Sequence changes in a nanobody modelled against a YqcI/YcgG family protein

The target was a YqcI/YcgG family protein: MIVEHSAGGRLDAAPDADSLAALTEFLEAPSFSCLGAKSALHQGGLQARRYGELGSRATTRRLASDLNRFAAGHRRQAPGFASYIACFSGPRDLDEVRFEARLWQQLADLHRWDSEQSDWDAGVDRDPQSPHFGFSFGGQAFFVVGLHPEASRLARRFDWPALAFNPHDQFARLRTEGRFSRLREAIRRREVELQGSLNPNLADFGLAPESRQYSGRQVPPGWRCPVSFTEDQTD

The starting nanobody, numbered sequentially rather than by an antibody scheme, was: QVQLQESGGGLVQAGGSLRLSCAVSGITISDYNMYWYRQAPGKQRELVAIIFTMGTKYYADSAKGRFTISRDNTKNTVYLQMDNLKPEDTAVYYCNAEEEGVDYWGQGTQVTVSS

All structures and effects on binding were computed, and none was measured.

The p.Asp103Asn mutant ranked higher than the starting nanobody and became the current lead. This change removed a negative charge from CDR3 while preserving side-chain size. Neither aspartate nor asparagine made a persistent contact with the target, so the contacts did not explain the gain.

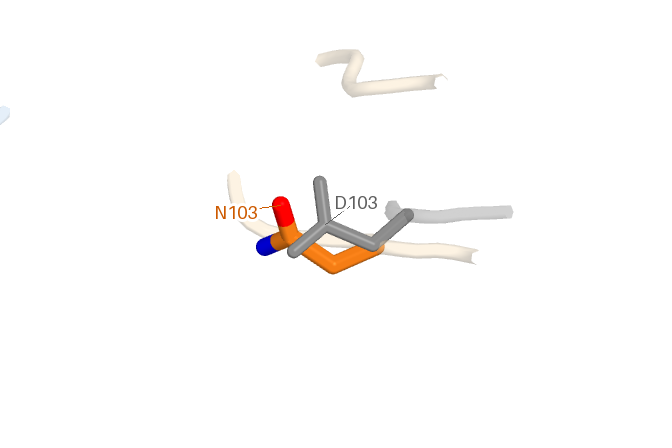
The p.Asp103Asn site, with the old side chain in gray and the new one in orange; target residues, blue in close-ups, are too distant to appear here. Throughout, dashed lines are the polar contacts of just the one model drawn; the description keeps to bonds found in a majority of the models.

The combination p.Tyr58Phe + p.Glu99Arg + p.Glu100Asp + p.Asn103Asp was strongly disfavored by the calculation and was dropped. In the current lead, CDR2 Tyr58 lay against target Val97, Glu100, Ala101 and Pro226 and hydrogen-bonded to that glutamate, while the nanobody's own Glu100, in CDR3, touched target Glu53. The mutant lacked the tyrosine hydroxyl and had rearranged CDR3 charges, but it could not be placed reliably on the target, and no single change could be blamed.

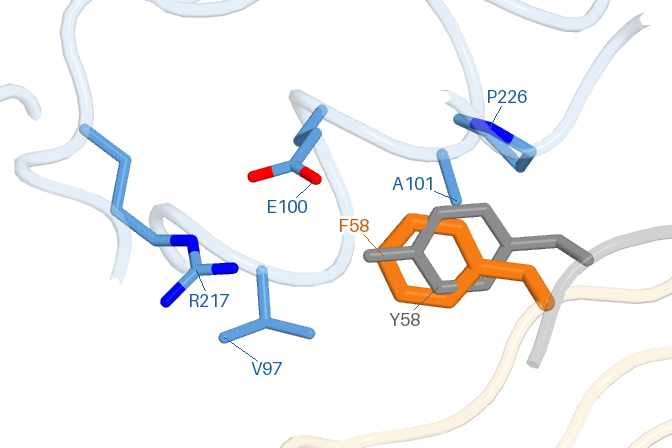
The p.Tyr58Phe change with target Val97, Glu100, Ala101, Arg217 and Pro226.

The change p.Ile50Pro was predicted to be beneficial and was carried forward. CDR2 Ile50 had only grazed target Ala101, and proline made no lasting contact. A hydrogen bond appeared between nanobody Tyr35 and target Arg102, suggesting an indirect benefit from a small adjustment of neighboring residues.

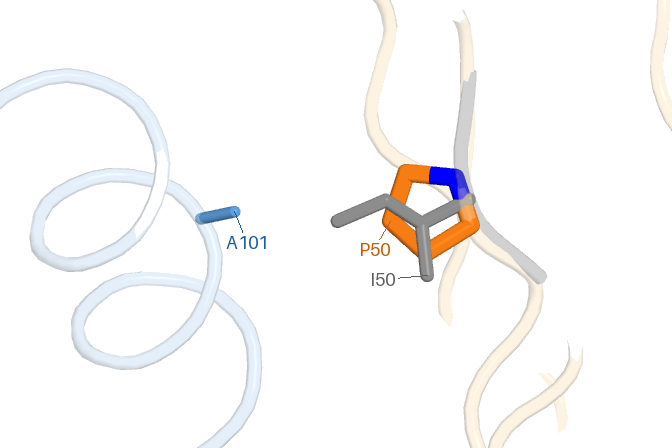
The p.Ile50Pro change beside target Ala101.

With p.Gly55Pro, the nanobody ranked far lower, and the current lead was retained. CDR2 Gly55 had made only marginal contact with target Arg112, yet the mutant had no dependable binding mode. Glycine permits backbone angles that proline cannot adopt, so the loop may have been distorted.

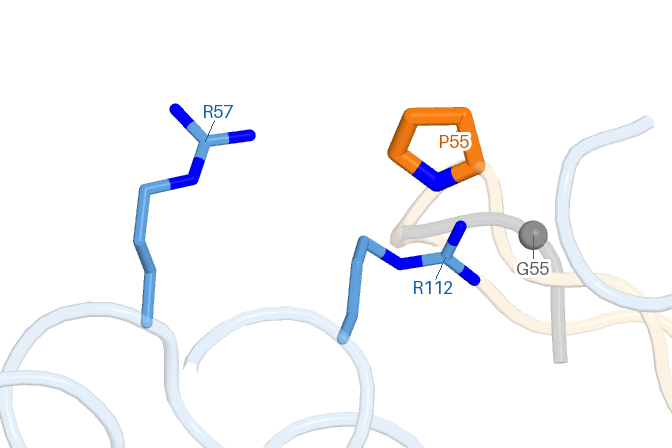
The p.Gly55Pro change with target Arg57 and Arg112.

The change p.Thr53Phe was predicted to be neutral and was not adopted. Where CDR2 Thr53 had brushed target Arg57, the larger ring rested against both Ser56 and Arg57. However, the backbone hydrogen bond linking nanobody Ser30 to that arginine disappeared, which may have offset the added packing.

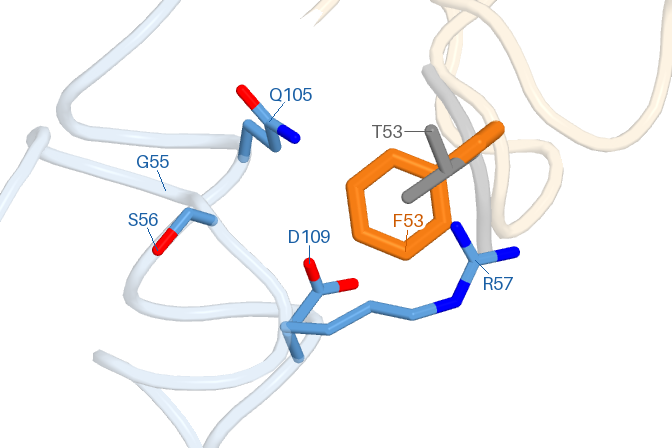
The p.Thr53Phe change with target Gly55, Ser56, Arg57, Gln105 and Asp109.

The p.Tyr58Thr change was expected to reduce affinity and was discarded. Threonine still reached target Pro226 but lost the ring's contacts with helical Val97, Glu100 and Ala101, including the hydrogen bond. The nanobody shifted: its Lys64 met target Arg224 and hydrogen-bonded to the Cys225 backbone, while its Ser30 and Thr56 lost their contacts with target Arg57 and Ala108, respectively. A short side chain apparently could not cover this largely nonpolar patch.

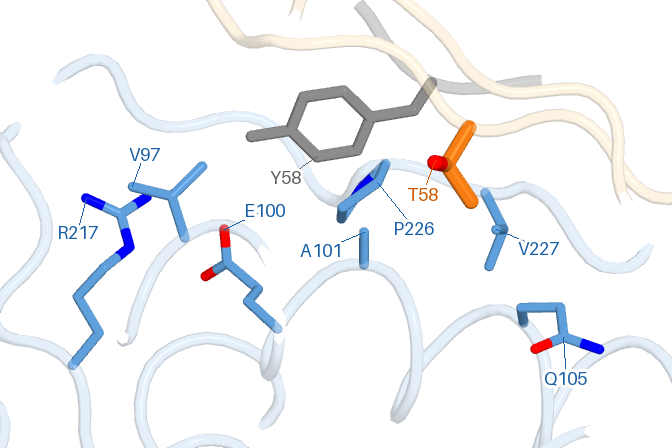
The p.Tyr58Thr change with nearby target residues, including Val97, Glu100, Ala101 and Pro226.

The calculation strongly disfavored p.Phe52Tyr, leaving the current lead in place. CDR2 Phe52 had nestled against Ala101, Arg102 and Gln105 on the target helix, whereas no trustworthy complex emerged with tyrosine. Because the two differ by only a hydroxyl, the site probably lacked either room or a hydrogen-bonding partner for that group.

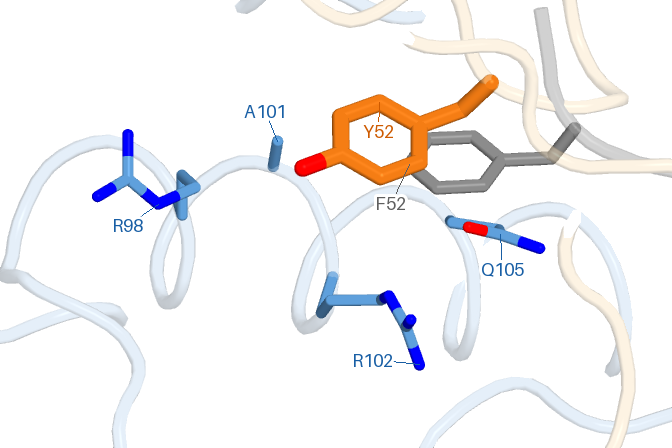
The p.Phe52Tyr change with target Arg98, Ala101, Arg102 and Gln105.

The mutant p.Ser30Asn + p.Pro50Ile + p.Thr53Phe + p.Tyr58Phe ranked better and became the current lead. CDR1 Asn30 preserved the backbone hydrogen bond to target Arg57, Phe53 lay against the same arginine, and the restored Ile50 again grazed target Ala101. Phe58 gave up the hydrogen bond to target Glu100 but kept the ring's packing, suggesting that the ring mattered more than the hydroxyl. Elsewhere, nanobody Glu100 gained contact with target Ser56, and nanobody Thr56 parted from target Ala108. Holding Arg57 by both a ring and a backbone hydrogen bond may have helped, although the gain could not be assigned to any one change.

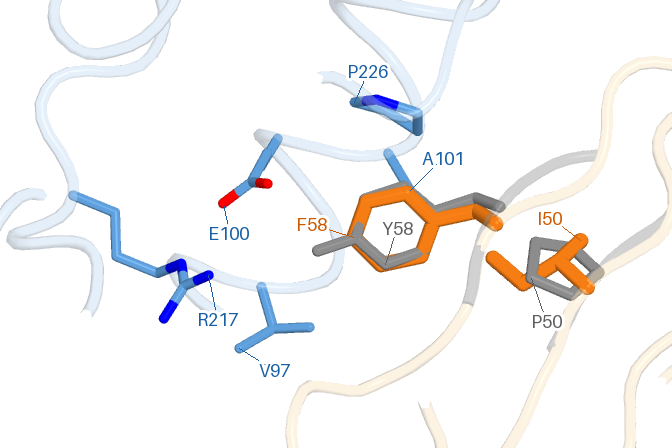
The p.Tyr58Phe + p.Pro50Ile changes with target Val97, Glu100, Ala101, Arg217 and Pro226.

Together, p.Asn33Ile + p.Phe53Val + p.Phe58Ala + p.Gly101Asp were predicted to be highly deleterious and were rejected. The mutant's placement was uncertain. Nanobody Asn33 had only skimmed target Arg102 and Gln105, and CDR3 Gly101 had no stable partner. Loss of the rings facing target Arg57 and the patch around Val97 was therefore a plausible cause, though not an isolated one.

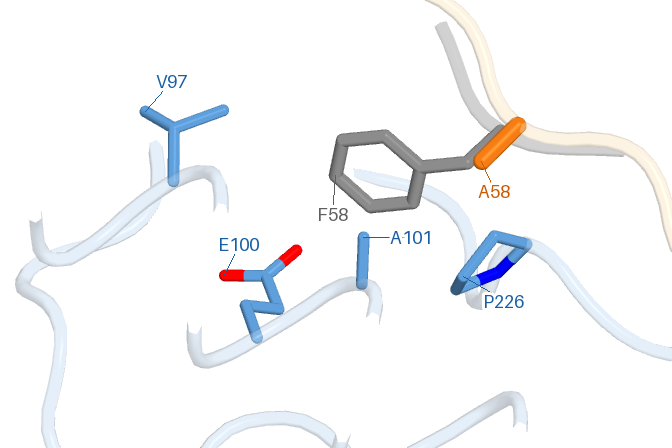
The p.Phe58Ala change with target Val97, Glu100, Ala101 and Pro226.

The p.Phe53Gly mutant ranked worse and was not kept. A backbone hydrogen bond to target Arg57 replaced the ring's packing, and nanobody Met54 also came against that arginine. These contacts apparently did not compensate for losing the ring, the salt bridge from nanobody Asp31 to Arg57, and the contact between nanobody Glu100 and target Ser56.

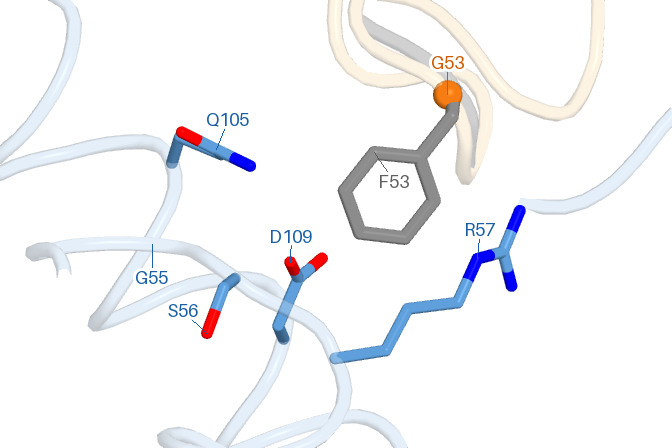
The p.Phe53Gly change with target Gly55, Ser56, Arg57, Gln105 and Asp109.

The set p.Gly55Pro + p.Lys57Arg + p.Glu98Ile + p.Gly101Asp was expected to reduce affinity sharply and was dropped. No reliable complex was obtained. Nanobody Lys57 had only lightly touched target Pro226 and Asp235, and neither glycine had a consistent contact, but CDR3 Glu98 had formed a salt bridge with target Arg102. Both the loss of that charge and the previously disfavored proline could have contributed.

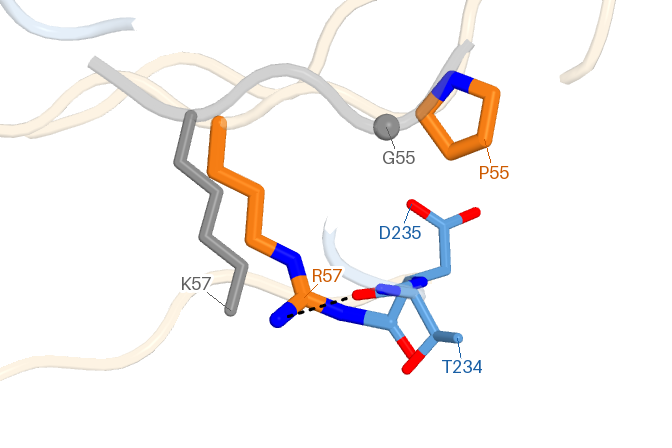
The p.Gly55Pro + p.Lys57Arg changes with target Thr234 and Asp235.

The mutant p.Asp31Asn + p.Asn33Gln + p.Phe53Gly + p.Lys57Asn ranked far below the current lead and was set aside. Its orientation on the target was unresolved. Nanobody Asn33 and Lys57 had made only glancing contacts, whereas Asp31 and Phe53 had both engaged target Arg57. Removing that arginine's charge partner and its aromatic neighbor together may have accounted for much of the decline.

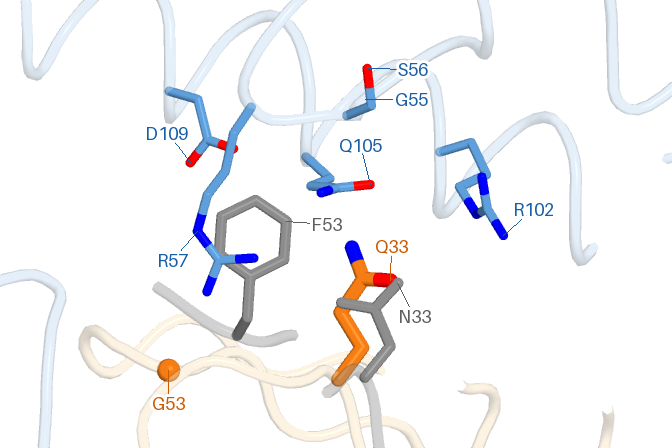
The p.Asn33Gln + p.Phe53Gly changes, overlaid on the earlier design's pose, with target Gly55, Ser56, Arg57, Arg102, Gln105 and Asp109.

On its own, p.Asp31Ile was strongly disfavored by the calculation and was not retained. The salt bridge from CDR1 Asp31 to target Arg57 gave way to a faint contact. Isoleucine can neither balance arginine's charge nor accept its hydrogen bonds through the side chain, which likely explained the large penalty.

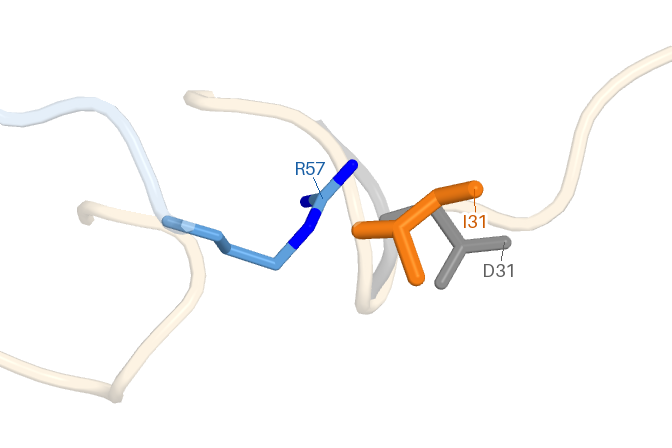
The p.Asp31Ile change beside target Arg57.

The change p.Glu98Ile was predicted to be severely deleterious, and the current lead stood. It removed the CDR3 carboxylate that had paired with target Arg102, and the mutant could not be positioned with confidence. This suggested that the salt bridge helped anchor the nanobody to the helix.

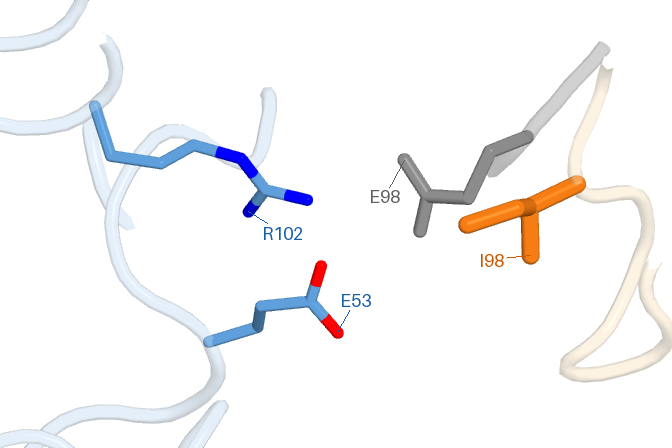
The p.Glu98Ile change, overlaid on the earlier design's pose, with target Glu53 and Arg102.

The best design overall carried p.Ser30Asn + p.Thr53Phe + p.Tyr58Phe + p.Asp103Asn, ranked far higher than the starting nanobody and had a confidently predicted interface. Its sequence was: QVQLQESGGGLVQAGGSLRLSCAVSGITINDYNMYWYRQAPGKQRELVAIIFFMGTKFYADSAKGRFTISRDNTKNTVYLQMDNLKPEDTAVYYCNAEEEGVNYWGQGTQVTVSS

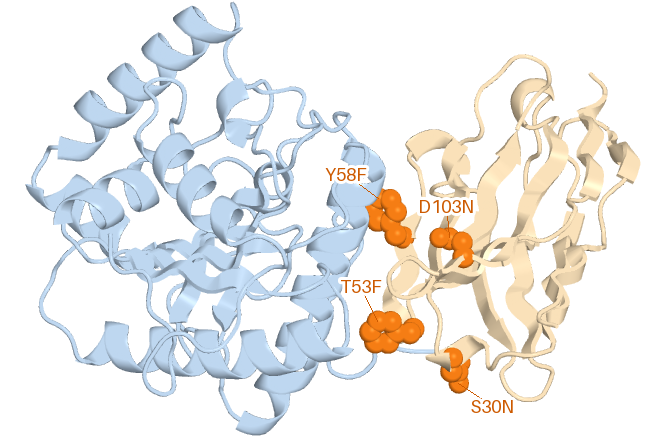
The final complex, with the target in pale blue, the nanobody in pale orange and side chains differing from the start as orange spheres.

Overall, the predictions favored a binder that met this target's arginines with acidic side chains and covered the adjacent surface with aromatic rings. Nanobody Asp31 and Glu98 supplied the charges for target Arg57 and Arg102. In CDR2, Phe52 fitted against target Ala101, Arg102 and Gln105, and a ring at position 58 covered target Val97, Glu100, Ala101 and Pro226. Nanobody Phe53 added packing against target Arg57 and was preferred to glycine, although alone it was no better than threonine. Contacts from nanobody Tyr37, Met54 and Asp61 to target Arg98, Arg112 and Arg217, respectively, were also modelled but were not tested by substitution. The predictions argued against hydrophobic replacements for nanobody Asp31 or Glu98, a hydroxyl on the ring at 52, a small side chain at 58, and proline at 55.